Engineer: A tryptophan sits on a helix near the start of our target, a bacterial protein with an AraC/XylS-type helix-turn-helix domain. We begin with a helical minibinder that lies across that ring.

Target: MNPVQKALWFVEGHLQNDLSLESIAAACHVSPYHLTRAFAATMGLSLMRYVRARRLSEAAQRLAAGADDILTIALDYQYGSHEAFTRAFRERFERTPEQVRAQGYLAELSLKD

Starting binder: MEELIRQAKEVLREAQELREYLIKNAKDLNDPDARELGSMLTEFIGELKALLAAAGSISEVEFASELRIDKRQLGIMREMVEDVIAAQQ

Backbone model:
């Protein structure tokens, strides 16, 4: 099977787990070197940038739906602190997690699909 | 929650149909790629059944989050099935 498709499938099912290039490549039965090149060629962005974008998109949807504990969400997606999560979230969405939760909808956010 | 359960049941039906489609249309089910994909579909179906069984014990927000994941995974597996069948032509 195509290792890029396997990586996409694996990442989607493991957004809340530790993900590294090494662990994803092992799940795809290819070397990290091969996966890095194949993924970038197929998807147009690096694998780990894709992972971060997907995690932030899921976090935003949970927050807009009313998820209560921002630290829990940050830890679910492997951020080491609320502050690290908020920085990454704001960089992507130009909103804080608290603002998205209070807003309660996603119409102005650029979500990775 | 009733709407999310309905959607999850639809995803389950689609996954079961996709597995049957692979079985019916693959020329060689002993091909390593076809076997791996069949195993992935069987495990995925089990995970969908587990999500439905958990509907009374997890929040609506968490159920919706898992369902979004499952929908994306099903879409990826559809592409894999088509590619495996096409490669056997």
């Amino acid at each position: 099977m195509n290792p890029v498709q396997k990586a996409l499938w694996f990442v989607e099912g493991h957004l809340q787990n530790d993900l590294s290039l090494e662990s994803i490549a092992a799940a795809c039965h290819v070397s990290p070197y091969h996966l890095t090149r194949a993924f970038a060629a197929t998807m147009g962005l690096s694998l780990m940038r894709y992972v971060r974008a997907r995690r932030l998109s899921e976090a935003a949807q949970r927050l807009a739906a009313g998820a209560d504990d921002i630290l829990t969400i940050a830890l679910d997606y492997q951020y080491g602190s609320h502050e690290a999560f908020t920085r990454a979230f704001r960089e992507r969405f130009e909103r804080t997690p608290e603002q998205v939760r209070a807003q309660g909808y996603l119409a102005e956010l650029s979500l990775k699909d | 929650m009733e709407e999310l359960i309905r959607q999850a049941k639809e995803v389950l039906r689609e996954a079961q149909e996709l597995r049957e489609y692979l079985i019916k249309n693959a020329k060689d089910l002993n091909d390593p790629d076809a076997r791996e994909l069949g195993s992935m579909l069987t495990e995925f179906i089990g995970e969908l059944k587990a999500l439905l069984a958990a509907a009374g014990s997890i929040s609506e927000v968490e159920f919706a989050s898992e369902l979004r994941i499952d929908k994306r995974q099903l879409g990826i597996m559809r592409e894999m099935v088509e590619d495996v069948i096409a490669a056997q032509q």

What does the interface look like?

Analyst: All structures and outcomes here are computed, with effects on binding estimated from modelled interfaces rather than measured. The tryptophan is the target's W9, and the binder meets it with M40 from its second helix and Q73, I76, M77 and M80 from its third. To one side lie the target's M1, Q5 and K6, and to the other its charged E12, R54, E58 and R62. This design is the first incumbent, the running best from which each candidate is made and against which it is compared.

Engineer: Take D33K. The binder's D33, in the second helix, rests against the target's M1 and hydrogen-bonds to its backbone. What does lysine do?

Analyst: Predicted affinity falls sharply, and no reliable pose emerges. Aspartate can accept a hydrogen bond from the backbone, whereas lysine cannot and probably brings an unwelcome positive charge to the target's amino terminus.

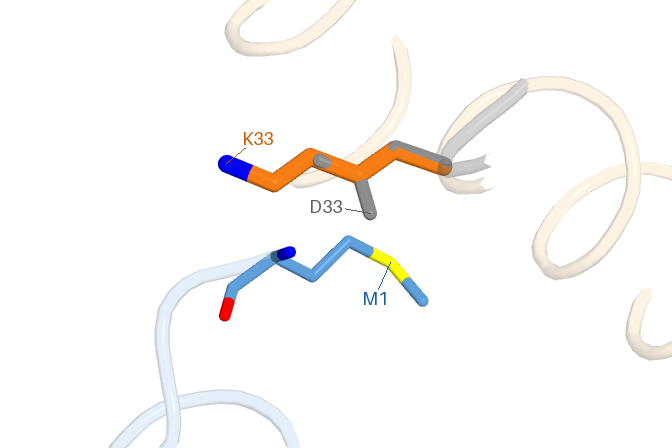
D33K beside the target's M1, with the old side chain in gray, the new one in orange and target residues in blue. Each close-up shows one of several predicted models, with close polar atoms joined by dashes; the text counts only contacts that most of the models share.

Engineer: What about E62P+R72K+E79S, all in the third helix? E62 forms a salt bridge with the target's R62, and E79 only grazes its Q5. R72 makes a salt bridge to the target's E12, hydrogen-bonds to Y50 and the backbone of D113, and lies against the like-charged R54.

Analyst: The calculation strongly disfavors it and cannot place the binder with confidence. Proline may disturb the helix, and lysine lacks arginine's broad fan of hydrogen-bond donors, but the blame can't be divided among the edits.

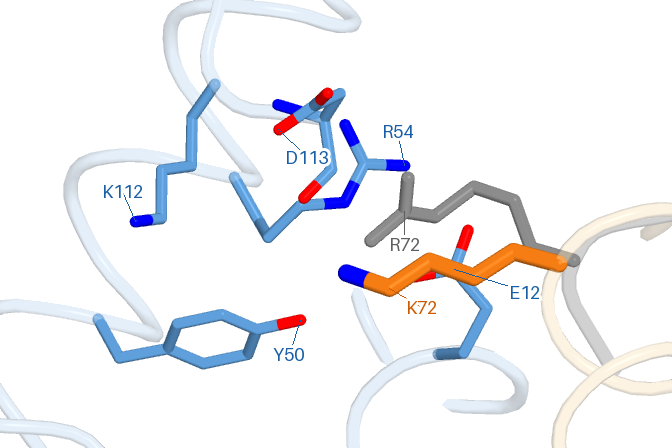
The R72K edit among the target's E12, Y50, R54, K112 and D113.

Engineer: Consider E66R+M77N+E79Q on the same helix. M77 leans on the target's W9, E79 brushes its Q5, and E66 has no lasting contact.

Analyst: This candidate is more likely to bind, by the model, and becomes the incumbent. R66 has no steady partner, N77 only skims W9, and Q79 still just brushes Q5. The binder even loses the salt bridge from E62 and the contact between M80 and the target's K6. The contacts don't explain the gain. A less negative binder might suit the target's acidic residues, but no single edit can take the credit.

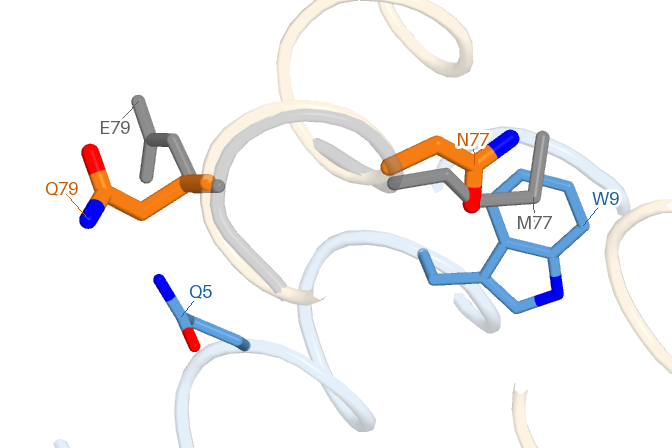
M77N+E79Q with the target's W9 and Q5.

Engineer: And R72I alone? That is the arginine reaching the target's E12, Y50, R54 and D113.

Analyst: It is predicted to impair binding severely, leaving no trustworthy pose. Isoleucine is short and nonpolar, so it can supply neither the salt bridge nor the hydrogen bonds. I infer that this polar pocket needs arginine's reach and donors.

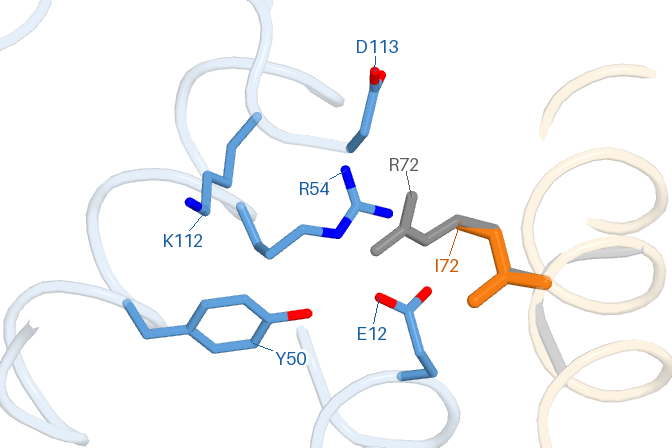
R72I with the target's E12, Y50, R54, K112 and D113.

Engineer: In the second helix, the binder's M40 lies against the target's W9. How does M40E fare?

Analyst: It is far less likely to bind, by the model, and its placement is uncertain. Methionine offers the indole ring a flexible, greasy surface. Glutamate would probably have to shed water there with little in return.

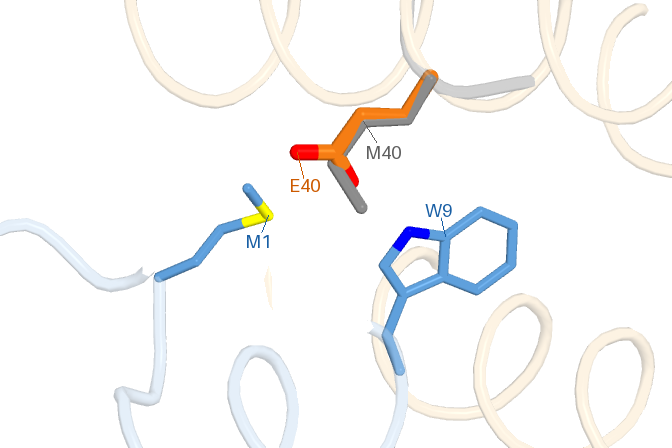
M40E near the target's W9 and M1.

Engineer: The binder's R68, in the third helix, forms a salt bridge with the target's E58, and both touches and hydrogen-bonds to its Q61. What happens with R68Q?

Analyst: Predicted affinity drops steeply, with no dependable pose. Glutamine can still hydrogen-bond, but it is shorter and neutral, which suggests that the charge pairing with E58 matters.

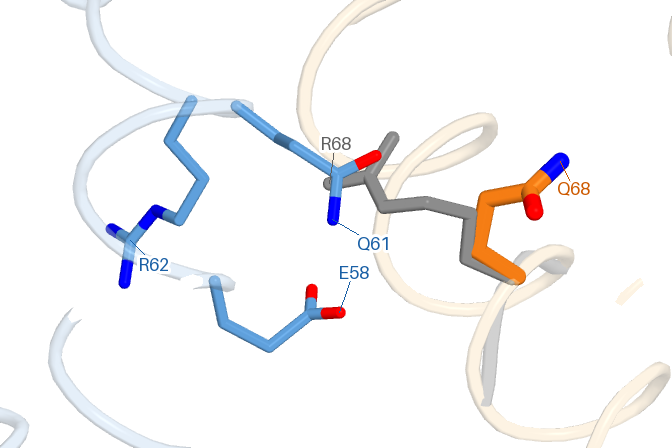
R68Q facing the target's E58, Q61 and R62.

Engineer: Now V61A+R68T+Q79R. V61 sits against the target's A65, R68 holds its E58 and Q61, and Q79 is at the fringe of its Q5.

Analyst: The combination is heavily disfavored by the calculation, and the binder finds no clear position. Threonine can't form the salt bridge, which could be enough given R68Q. The smaller alanine and the new arginine can't be judged separately.

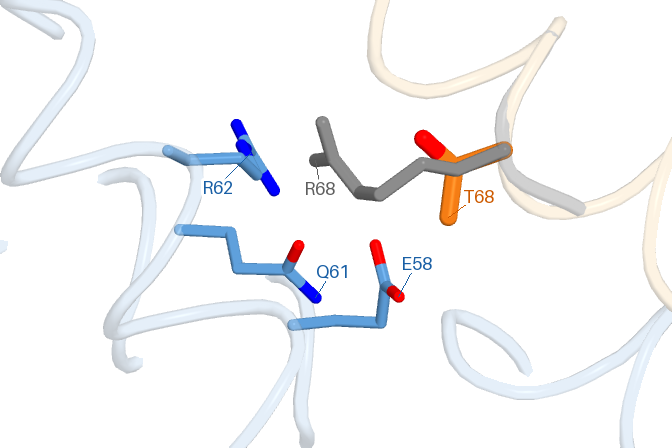
The R68T edit opposite the target's E58, Q61 and R62.

Engineer: What of L4K? The binder's L4 is in the first helix and makes no regular contact with the target.

Analyst: Predicted affinity rises, so K4 is carried forward in the new incumbent. The lysine doesn't settle against the target either. An effect on the binder's own fold or overall charge is possible, but the contacts offer no explanation.

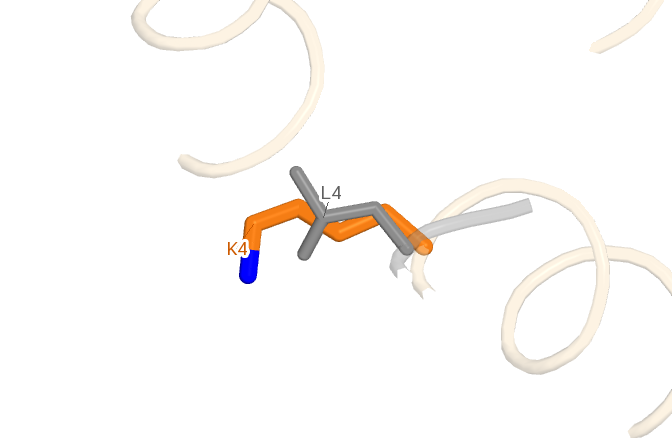
L4K, with no target residue close enough to be drawn.

Engineer: Take S39P+Q73F+N77I. S39, in the second helix, has no steady partner. Q73 lies against the target's W9 and E12 and hydrogen-bonds to the backbone of W9, and in this incumbent N77 also hydrogen-bonds to W9.

Analyst: Predicted affinity is about unchanged, and the incumbent stays. The pose is different, however. F73 lies against the target's Y33, T36, R37 and A40, while P39 and I77 make no consistent contact. This is another modelled arrangement, so it doesn't show that the W9 site tolerates these edits.

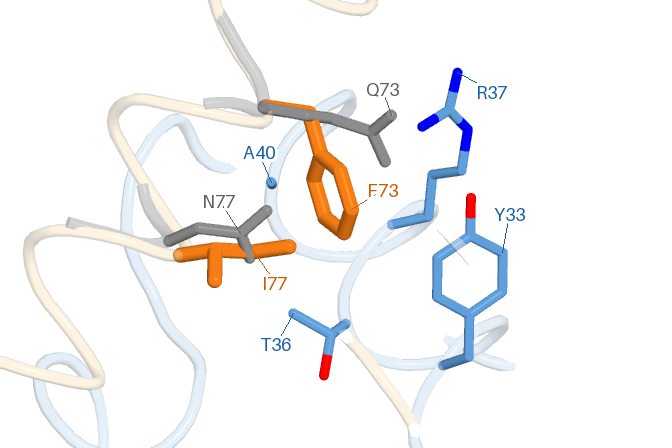
Q73F+N77I with the target's Y33, T36, R37 and A40, the old binder overlaid on the new pose.

Engineer: The binder's R66 has no lasting contact with the target. What does R66N do?

Analyst: The model makes it much less likely to bind and gives no convincing pose. No lost contact accounts for that. Asparagine suits helices less well than arginine or the original glutamate, so helix stability is one possible reason.

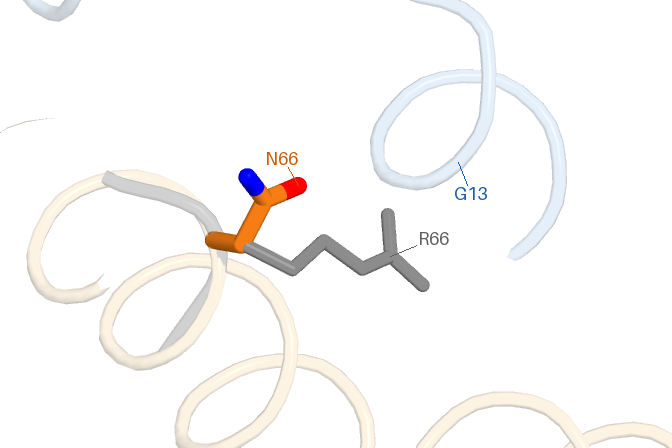
R66N near the target's G13.

Engineer: How about E36R in the second helix? E36 touches the target's M1 and makes a salt bridge with its K6.

Analyst: A large fall in predicted affinity follows, and the pose is unresolved. Reversing the charge presumably turns attraction to K6 into repulsion. Together with D33K, it suggests that this end of the site prefers acidic partners.

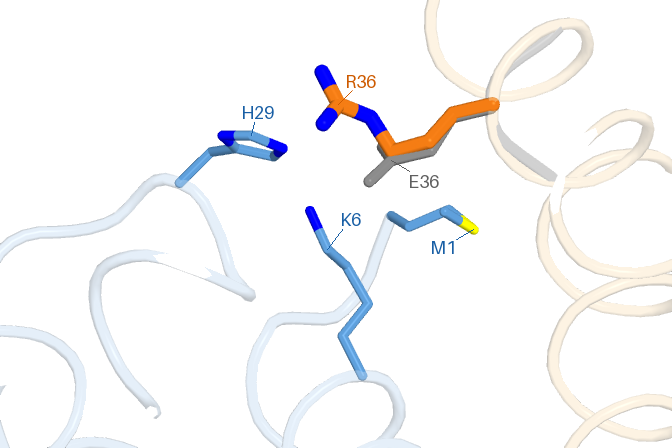
E36R with the target's M1, K6 and H29.

Engineer: And R68L? Here the arginine pairs with the target's E58 and rests against its Q61.

Analyst: The calculation disfavors leucine by a wide margin and settles on no pose. Leucine suits a helix and could offer some packing, but it gives E58 no counter-charge. Glutamine and threonine share that lack, which points to the salt bridge as the likely requirement.

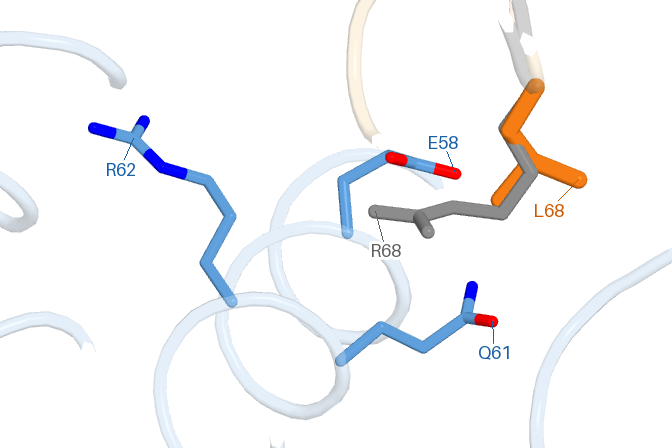
R68L beside the target's E58, Q61 and R62.

Engineer: Q79E restores the binder's original residue, where the glutamine only skims the target's Q5. What is the result?

Analyst: It is predicted to impair binding greatly, with no secure placement. So faint a contact doesn't explain it, and the starting design did have a pose with glutamate here. In this background the neutral amide is preferred, perhaps for reasons of overall charge.

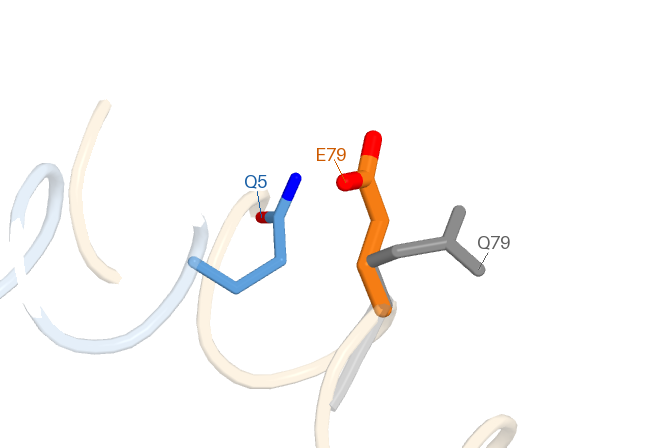
Q79E next to the target's Q5.

Engineer: The binder's M80, in the third helix, nestles among the target's M1, Q5, K6 and W9 in this incumbent. What about M80F?

Analyst: Predicted affinity plunges, and no pose is credible. Both side chains are hydrophobic, so shape is the likelier issue. Methionine can bend between those neighbors, where a rigid ring may not fit.

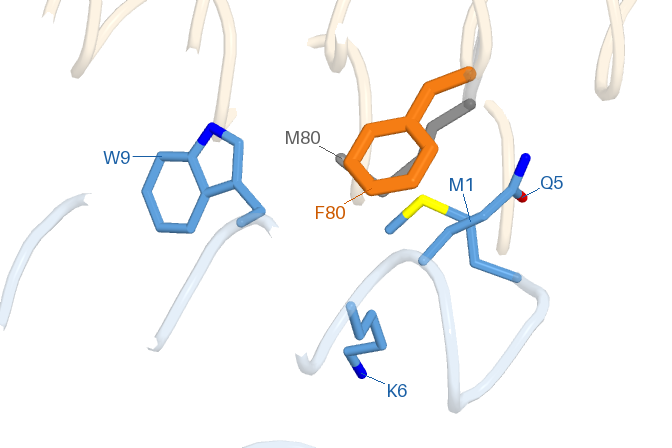
M80F among the target's M1, Q5, K6 and W9.

Engineer: What does R66P do, at that third-helix position with no steady target partner?

Analyst: It is much less likely to bind, by the model, which can't place it reliably. Proline lacks the backbone hydrogen a helix needs and may kink the one carrying R68 and R72. That fits the helix-stability reading of R66N, though it remains an inference.

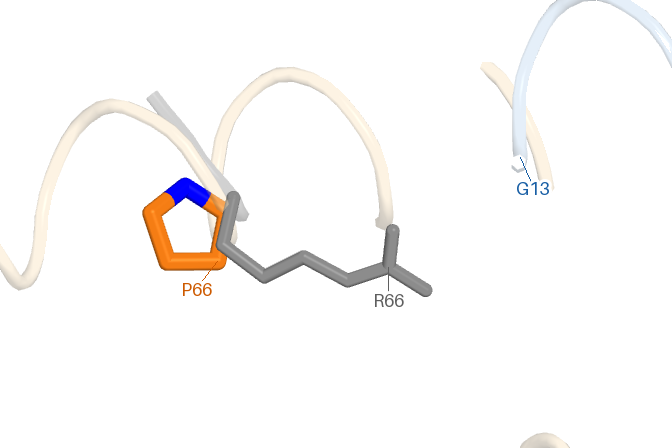
R66P near the target's G13.

Engineer: Consider Q73K. The binder's glutamine touches the target's W9 and E12 and hydrogen-bonds to the backbone of W9.

Analyst: This edit is predicted to improve binding, and the candidate becomes the incumbent. K73 still lies against W9 and E12, without the backbone hydrogen bond. The binder's F44 now meets W9, and N77 trades its hydrogen bond for packing against that residue. Lysine's long carbon chain probably suits the ring, and its charge may suit E12, although no salt bridge appears.

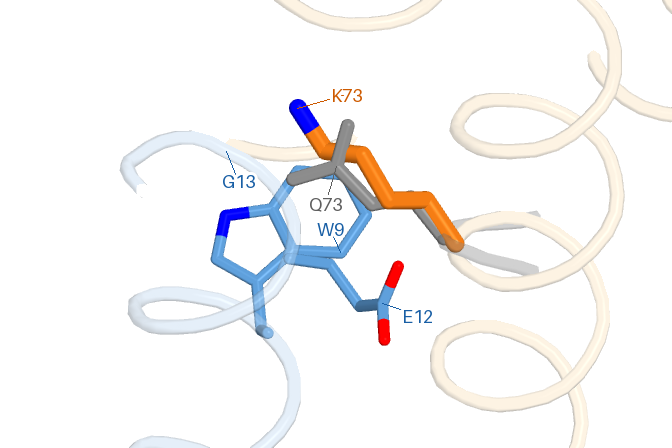
Q73K with the target's W9, E12 and G13.

Engineer: And V84P? The binder's V84, late in the third helix, touches the target's M1.

Analyst: The calculation disfavors it, though less severely than the other losing candidates. P84 has no steady contact with the target. Proline probably distorts the end of the helix and takes a small hydrophobic contact away from M1.

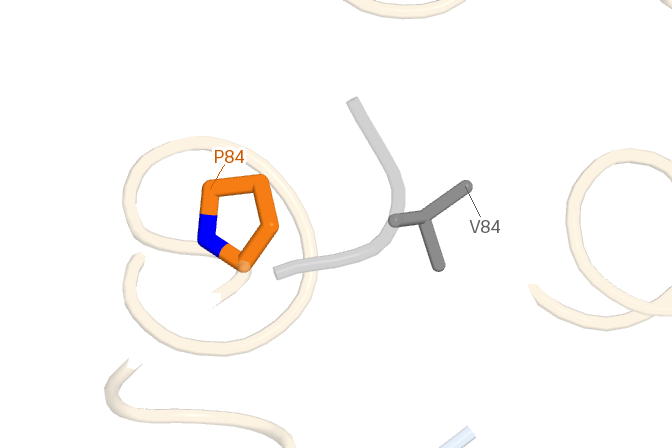
V84P, with the old binder overlaid on the new pose and no target residue close enough to be drawn.

Engineer: Which design comes out best overall?

Analyst: The incumbent carrying L4K+E66R+Q73K+M77N+E79Q. It is far more likely to bind than the starting design, by the model, and its interface is predicted with confidence.

Final binder: MEEKIRQAKEVLREAQELREYLIKNAKDLNDPDARELGSMLTEFIGELKALLAAAGSISEVEFASRLRIDKRKLGINRQMVEDVIAAQQ

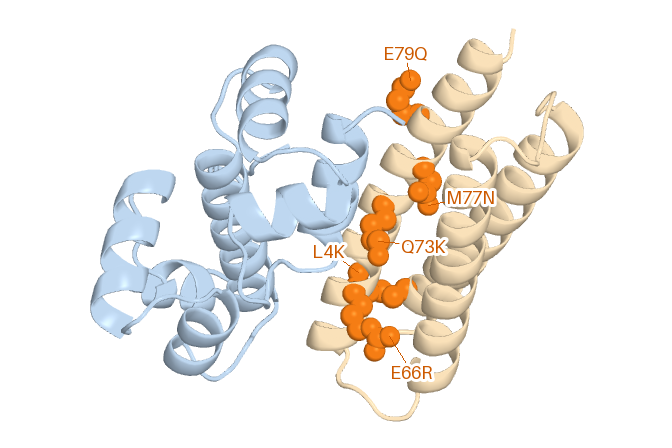
The final complex, with the target in pale blue, the binder in pale orange and the side chains that differ from the start as orange spheres.

Engineer: So what does this target want from a binder?

Analyst: The predictions favor surrounding the target's W9 with nonpolar surface, including flexible methionines at binder positions 40 and 80 and the lysine chain at 73. The binder's F44, I76 and N77 complete that cover, though their individual worth is untested. On one flank, the predictions favor arginine at binder position 68 for the target's E58, and at 72 for its E12, Y50 and D113. On the other, they favor the acidic D33 and E36 facing the target's M1 and K6, with the binder's V84 also against M1. The binder's K4, R66 and Q79 are preferred for reasons the contacts leave unclear.

They argue against reversing those acidic charges, removing either interface arginine, and putting glutamate at binder position 40 or 79 or phenylalanine at 80. They also disfavor proline in the third helix, even at a position that makes no steady contact with the target.